The target is a DUF2605 domain-containing protein from Cyanophyceae.

Target sequence: MVPAEIPNDPELLKTILAPLLDDFSYWFERSLSALKKEQLSFMSPQEQETFMERIQQAQAEVNATKSLFNATGGHAGIEMKVLMPWHQLVRECWGVAQKNRQSKTS

Starting nanobody, numbered sequentially along the chain: EVQLVESGGGLVQPGGSLTLSCAASGFDFGGAVNAWYRQAPGKKRELVAGVINEDLTIYMDSVKGRFTISRDNAKNSVYLQMNSLRAEDTAVYYCAAAKLKDGDFEYWGQGTLVTVSS

Modelled complex:
Amino acid sequence: MVPAEIPNDPELLKTILAPLLDDFSYWFERSLSALKKEQLSFMSPQEQETFMERIQQAQAEVNATKSLFNATGGHAGIEMKVLMPWHQLVRECWGVAQKNRQSKTS
Amino acid sequence: EVQLVESGGGLVQPGGSLTLSCAASGFDFGGAVNAWYRQAPGKKRELVAGVINEDLTIYMDSVKGRFTISRDNAKNSVYLQMNSLRAEDTAVYYCAAAKLKDGDFEYWGQGTLVTVSS
Repeated sequence: MVPAEIPNDPELLKTILAPLLDDFSYWFERSLSALKKEQLSFMSPQEQETFMERIQQAQAEVNATKSLFNATGGHAGIEMKVLMPWHQLVRECWGVAQKNRQSKTS
Repeated sequence: EVQLVESGGGLVQPGGSLTLSCAASGFDFGGAVNAWYRQAPGKKRELVAGVINEDLTIYMDSVKGRFTISRDNAKNSVYLQMNSLRAEDTAVYYCAAAKLKDGDFEYWGQGTLVTVSS
């Protein structure tokens, strides 16, 4: 589960980094799967395509980072500023999913 | 044909500095994952530093603060600035590249030797 805030403590961040990267990858894949199945009523096709492209790029970046981190045997650090764009994008994905659920209740 | 060519290796005293360069032909580093690996005698090849999509860098703990990876897409080159060199940094250094989408480094250079000795 991606926490609401990423820890500022570098030592704490290091201990959760691997599961955090796994969680980013999970949510991006889940979001892309849902977006491939349905055109959202509150986005134009162009807006949705652009959103999906942002998620695809982030997913590729996360997966590459996981591979490099694992190649160091977990003996590497990643700065908070590197993680923040992915964390923000996951929150956007959650917000979009929530808005879609609300658009279907009447 | 893809070629990665390293340069900049040499003999340096402890505490010294070197800049390694890797230039590519036949492969565009823009949008790629680039890395520097090293292999010391009798040891496994290990990742030293990586760069993903311009701003995203990762370093093994033992070199962080001493080494800096950078990429110049206009020159299709990746660099490793090595400062405060130690004897344990002695190794053959390899440049590697992959497309961001691919899981494994597909392209490797021939290596450049760095020797840190007094």

Every structure and change in binding described here is computed, not measured.

## Mutant 1

Problem: Report the expected binding outcome of I52V relative to the starting nanobody, the initial template.

Solution: Likely comparable, so the template stays. In CDR2, I52 rests against target E61, A64, T65 and L68. The shorter valine keeps only E61 and A64, at no apparent cost.

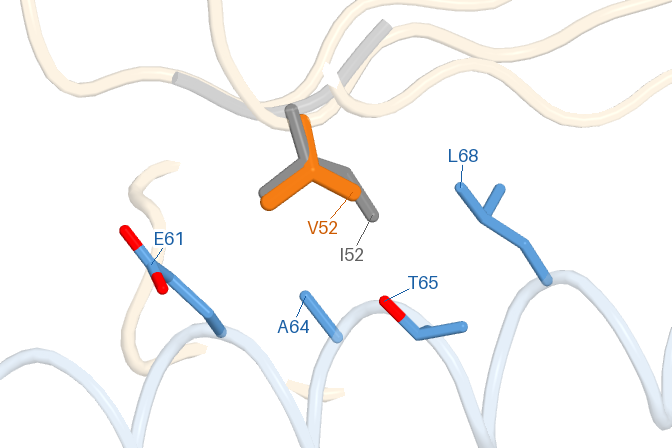
I52V is shown with the old side chain gray, the new one orange, and target E61, A64, T65 and L68 blue. Here and below, any dashes link polar atoms that lie close in one sampled model; a bond that most other predictions lack is treated as absent in the text.

## Mutant 2

Problem: Is the K101L mutant predicted to hold the target more tightly?

Solution: Seemingly yes, and it becomes the template. The CDR3 lysine has no stable partner, whereas leucine lies against target A64, S67 and L68. This largely nonpolar stretch of helix plausibly suits an uncharged side chain better.

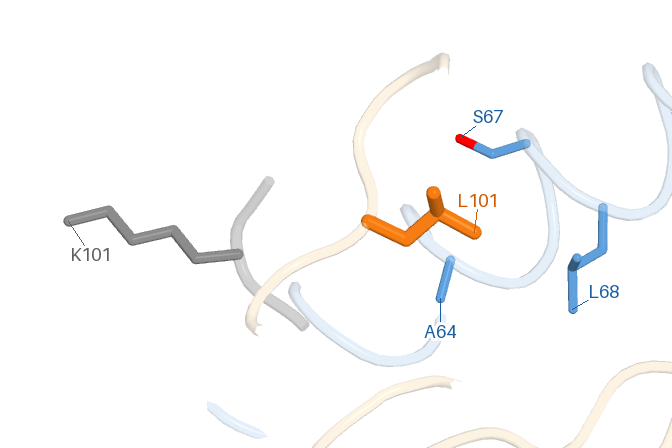
K101L appears beside target A64, S67 and L68, with the old binder superposed on the new pose.

## Mutant 3

Problem: How does G50Y alter the way the binder recognises the target?

Solution: Predicted recognition worsens greatly, and the template stands. G50 in CDR2 just grazes target L68, and with tyrosine no reliable binding arrangement emerges. There is probably no room for a ring.

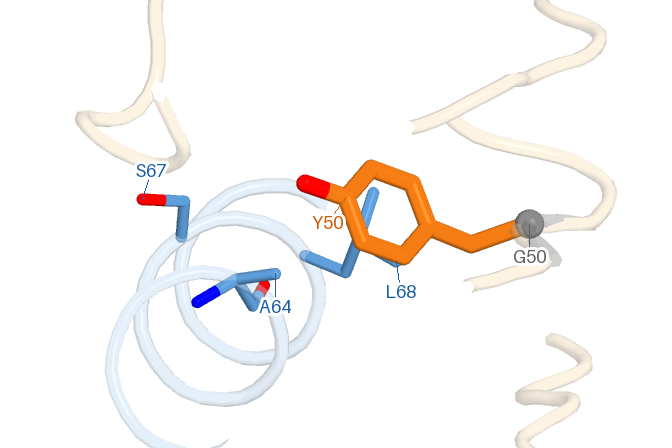
G50Y is overlaid on the earlier pose, near target A64, S67 and L68.

## Mutant 4

Problem: Up, down or flat: how do N53S and D102S together affect predicted binding?

Solution: Down, so neither is kept. Binder N53 (CDR2) lightly touches target Q57 and E61, and binder D102 (CDR3) brushes target S67. The serines lose these contacts, and binder L101 leaves the helix. Either original residue may help position its loop.

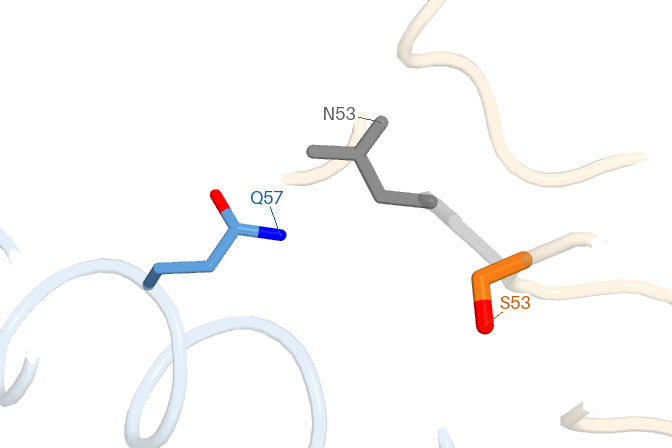
N53S is shown with target Q57.

## Mutant 5

Problem: Would G103S be considered an affinity-maturing substitution?

Solution: No, it erodes predicted affinity and is dropped. In CDR3, the G103 backbone hydrogen-bonds to target S67. Serine loses that bond, and binder L101 parts from target A64 and S67, suggesting a changed loop shape.

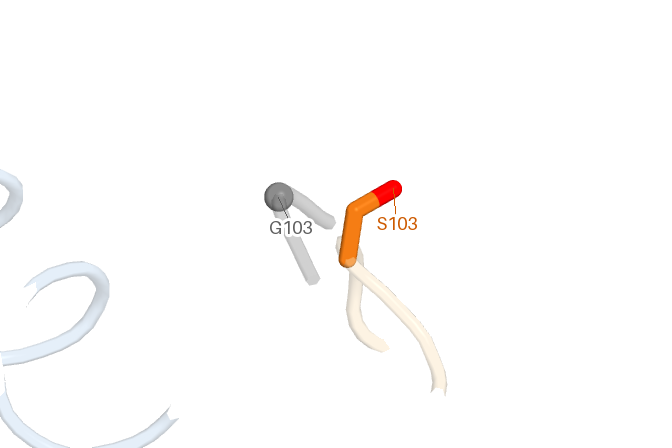
G103S is shown with the old binder superposed on the new pose.

## Mutant 6

Problem: Report the expected binding outcome of F29I with L100E relative to the template.

Solution: Likely comparable, and neither is adopted. Position 29 in CDR1 has no lasting target contact with either side chain. In CDR3, L100 only skims target A60, so glutamate has little to lose.

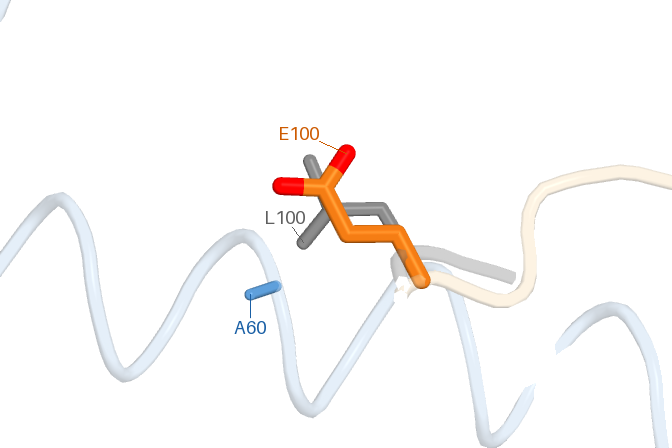
L100E is shown with target A60.

## Mutant 7

Problem: Is the mutant carrying I52N and L100I predicted to hold on more tightly?

Solution: Seemingly not; its grip loosens sharply, and it is discarded. The binder can no longer be placed with confidence. Putting polar asparagine where I52 meets target A64 and L68 is a likelier cause than altering peripheral binder L100, but the effects are not separated.

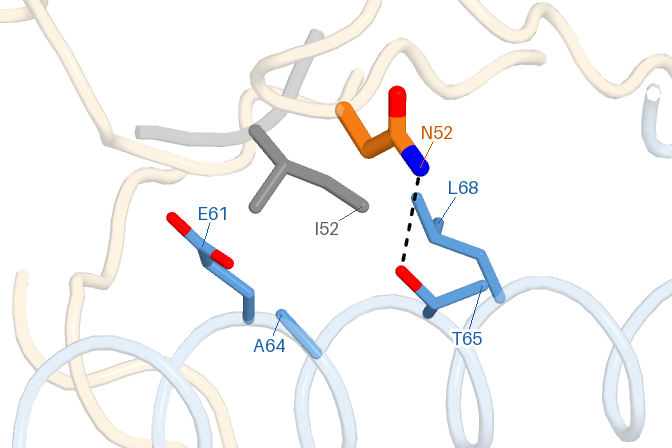
I52N is shown among target E61, A64, T65 and L68.

## Mutant 8

Problem: How does Y59K alter recognition of the target?

Solution: Modelled recognition is essentially unchanged, and the template stays. Y59 in CDR2 grazes target A76, and lysine merely skirts the target's H75, A76 and G77 loop. Neither appears to contribute much.

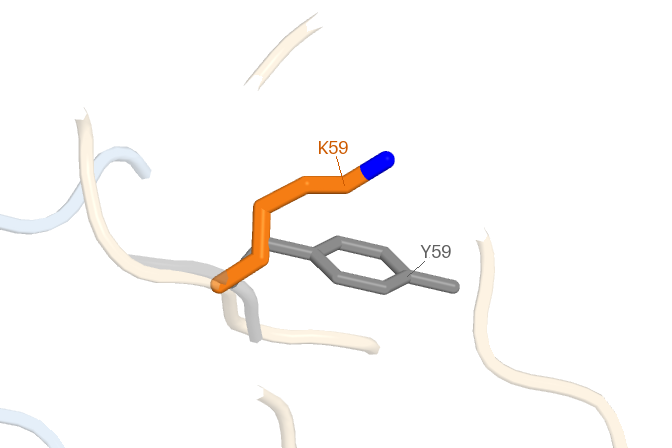
Y59K is shown in close-up.

## Mutant 9

Problem: Up, down or flat: how does F105L affect predicted binding?

Solution: Down, so phenylalanine stays. Its ring reaches from CDR3 to target L68, which leucine fails to engage. Binder L101 also loses target A64, S67 and L68, so the ring may support neighbouring packing too.

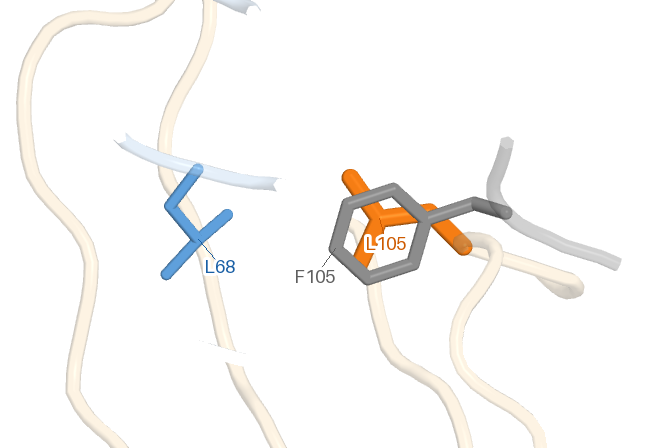
F105L is shown with target L68.

## Mutant 10

Problem: Would G50D with E54Q count as affinity maturation?

Solution: No, the pair severely erodes predicted affinity and is rejected. No dependable complex emerges. Within CDR2, E54 has no steady partner, while G50 lies by target L68. Burying a charge against that leucine is the more plausible cause.

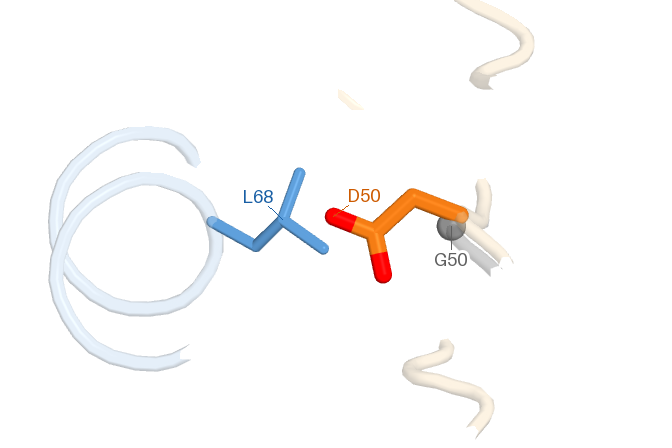
G50D is overlaid on the earlier pose, beside target L68.

## Mutant 11

Problem: Report the expected binding outcome of K99R relative to the template.

Solution: Likely comparable, so lysine remains. This CDR3 substitution preserves the positive charge, and neither side chain consistently touches the target.

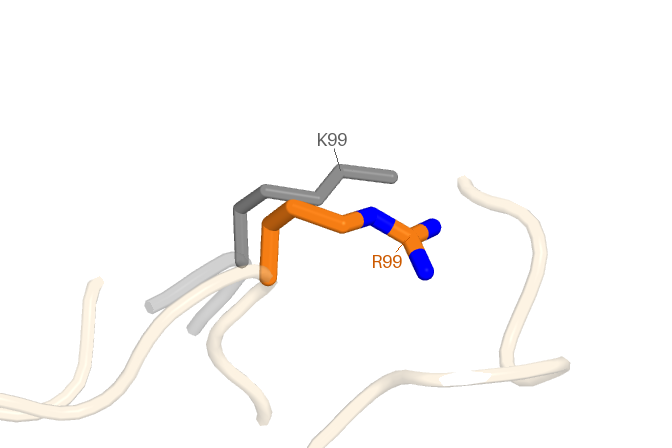
K99R is shown in close-up.

## Mutant 12

Problem: Is the mutant combining I52V and L56I predicted to grip more tightly?

Solution: Seemingly yes, and it becomes the template. V52 again gives up target T65 and L68, while I56 in CDR2 meets the same target residues as leucine: E61, V82 and W86. Since I52V alone is neutral in mutant 1, isoleucine's shape may fit better at 56, though the contacts do not explain the gain.

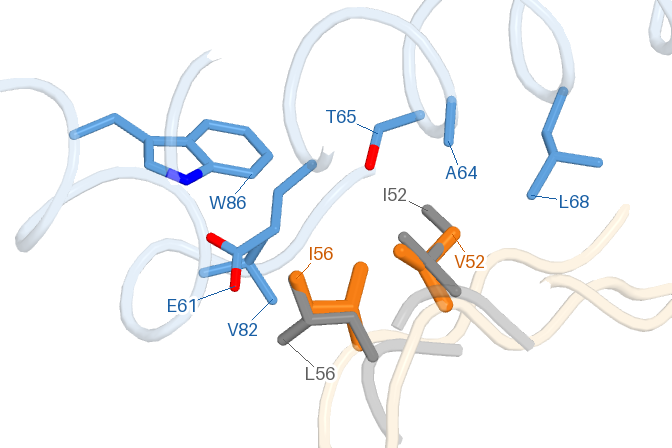
I52V and L56I are shown with target E61, A64, T65, L68, V82 and W86.

## Mutant 13

Problem: How does the reversal V52I alter recognition?

Solution: Predicted recognition is about the same, so valine stays. Isoleucine regains target T65 and L68 without evident benefit. This points to L56I as the source of the preceding gain.

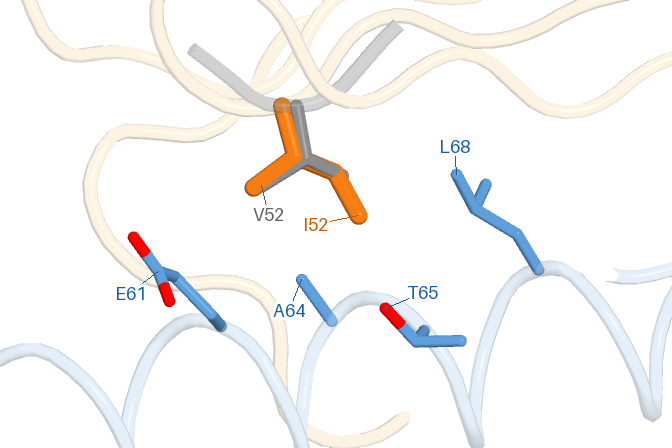
V52I is shown with target E61, A64, T65 and L68.

## Mutant 14

Problem: Up, down or flat: how does L101H affect predicted binding?

Solution: Flat, and leucine is retained. Histidine trades target A64, S67 and L68 for A60, and binder G103 loses its hydrogen bond. Binder L100 also settles against target A60, so an alternative CDR3 arrangement may compensate.

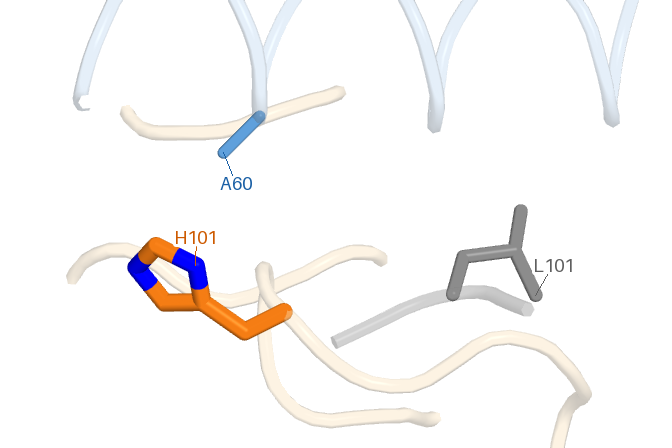
L101H appears beside target A60, with the old binder superposed on the new pose.

## Mutant 15

Problem: Would A35G with G103E be considered affinity-maturing?

Solution: No, predicted affinity stays flat, and neither is kept. Position 35 in CDR1 loses a faint contact with target L68, E103 lacks glycine's bond to target S67, and binder L101 leaves the helix. New contacts may offset this: binder V33 and V52 meet target L68, and binder L47 forms a backbone hydrogen bond with target A71.

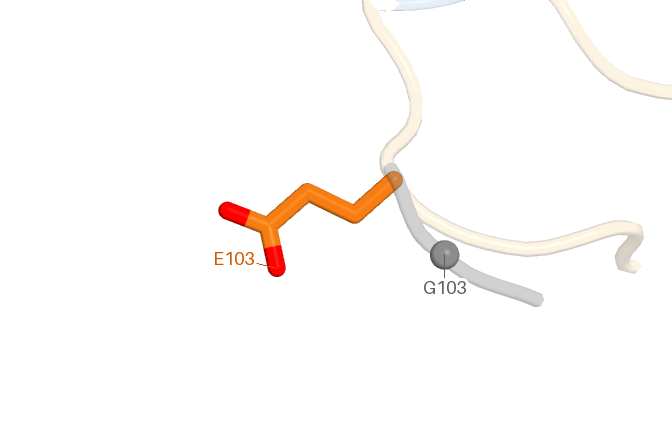
G103E is shown with the old binder superposed on the new pose.

## Mutant 16

Problem: Report the expected binding outcome of N34S with D55R relative to the template.

Solution: Likely improved, and both enter the template. In CDR2, D55 has no stable partner, but arginine forms a salt bridge with target E61, hydrogen-bonds to the target V82 backbone and lies against target P85. This apparently outweighs some packing lost by binder V52 and I58. Position 34 in CDR1 stays out of steady contact, so D55R probably drives the gain, although it is not tested alone.

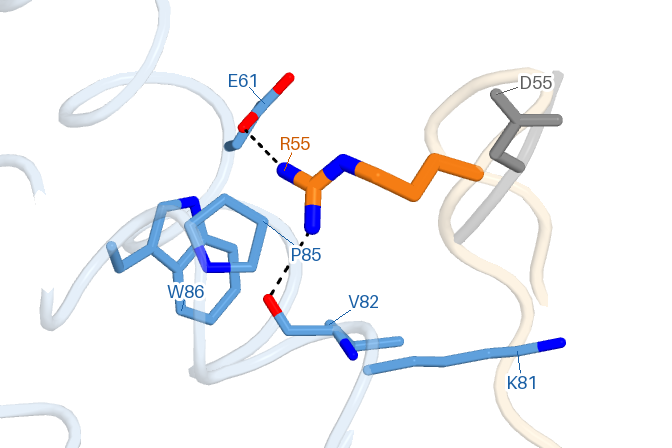
D55R is shown with target E61, K81, V82, P85 and W86.

## Mutant 17

Problem: Is the mutant with R55D and L100Y predicted to hold on more tightly?

Solution: Seemingly not; its grip loosens greatly, and the template stands. Aspartate loses all of arginine's contacts and returns a negative charge near target E61, and the binder shifts. Y100 finds no lasting partner where leucine brushes target A60, and may share the blame.

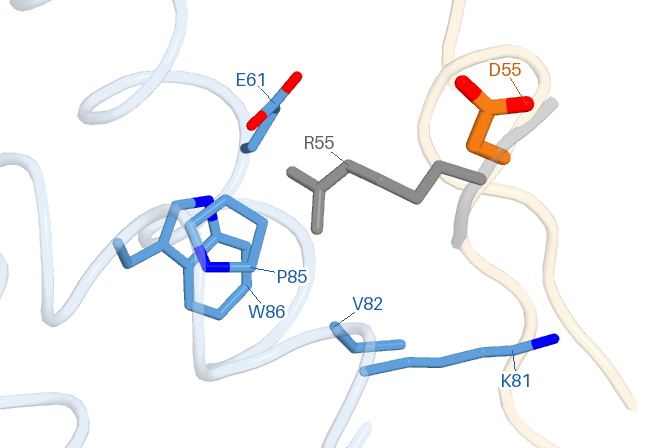
R55D is shown with target E61, K81, V82, P85 and W86.

## Mutant 18

Problem: How do G50R and Y59R together alter recognition?

Solution: Predicted recognition worsens drastically, and both are dropped. The binder has no convincing placement. Its position 59 only skims the target and tolerates lysine, so the likelier culprit is R50 crowding target L68.

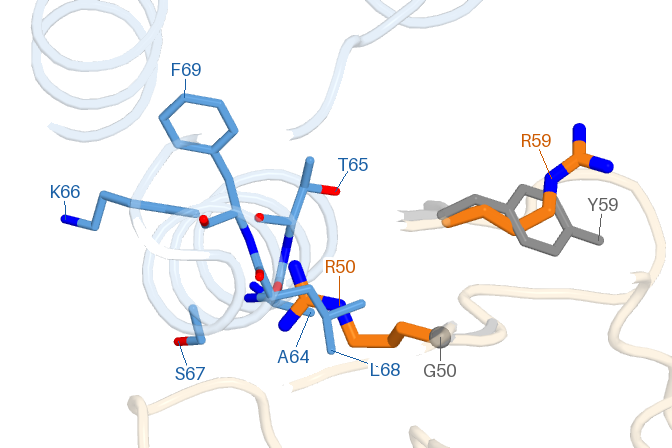
G50R and Y59R are overlaid on the earlier pose, with target residues A64 through F69.

## Mutant 19

Problem: Up, down or flat: how do I58L and L100S together affect predicted binding?

Solution: Flat, so the template stays. In CDR2, L58 keeps isoleucine's contacts with target L68 and I78 and adds F69 and A76, while S100 gives up a light touch on target A60. The wider packing brings no evident net gain.

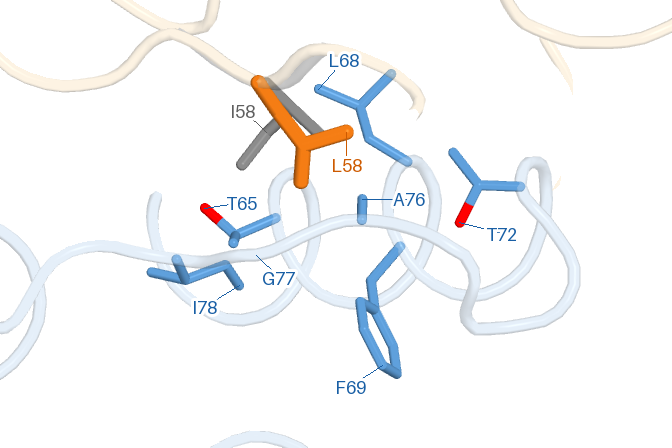
I58L is shown with target residues including L68, F69, A76 and I78.

## The resulting design

The best design is mutant 16, which carries N34S, I52V, D55R, L56I and K101L and is predicted to bind far better than the starting nanobody.

Final sequence: EVQLVESGGGLVQPGGSLTLSCAASGFDFGGAVSAWYRQAPGKKRELVAGVVNERITIYMDSVKGRFTISRDNAKNSVYLQMNSLRAEDTAVYYCAAAKLLDGDFEYWGQGTLVTVSS

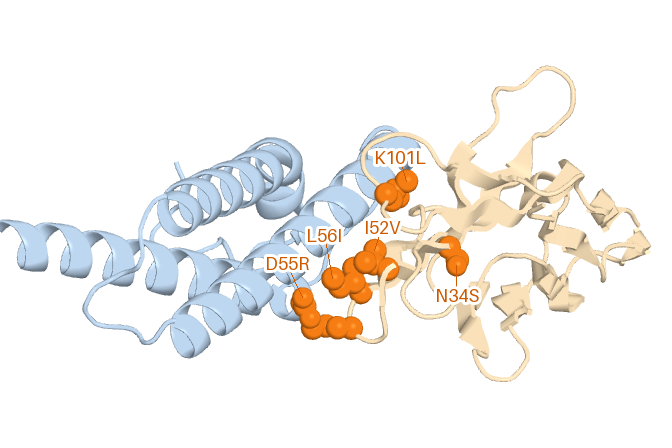
The whole complex shows the target in pale blue and the binder in pale orange, with substituted side chains as orange spheres.

## What this target wants

The predictions favor nonpolar cover along the target helix from A64 to T72, especially around L68. The binder supplies it through framework Y37 and L47, valine or isoleucine at 52, isoleucine or leucine at 58, and the ring of F105. At binder position 101, leucine is preferred to lysine, with histidine comparable to leucine.

Around this core, they favor binder R55 facing acidic target E61, and binder I56 against target V82 and W86. Binder N53 hydrogen-bonds to target E61, and binder G103 to target S67. Framework D61 pairs with target K14 and H75, though it is never varied. Binder positions 29, 59, 99 and 100 each tolerate some change.

Above all, the predictions favor keeping glycine at binder position 50, since every mutant with a bulky or charged residue there fares far worse. They also disfavor F105L and G103S and, less certainly because these come in pairs, I52N, R55D and N53S with D102S.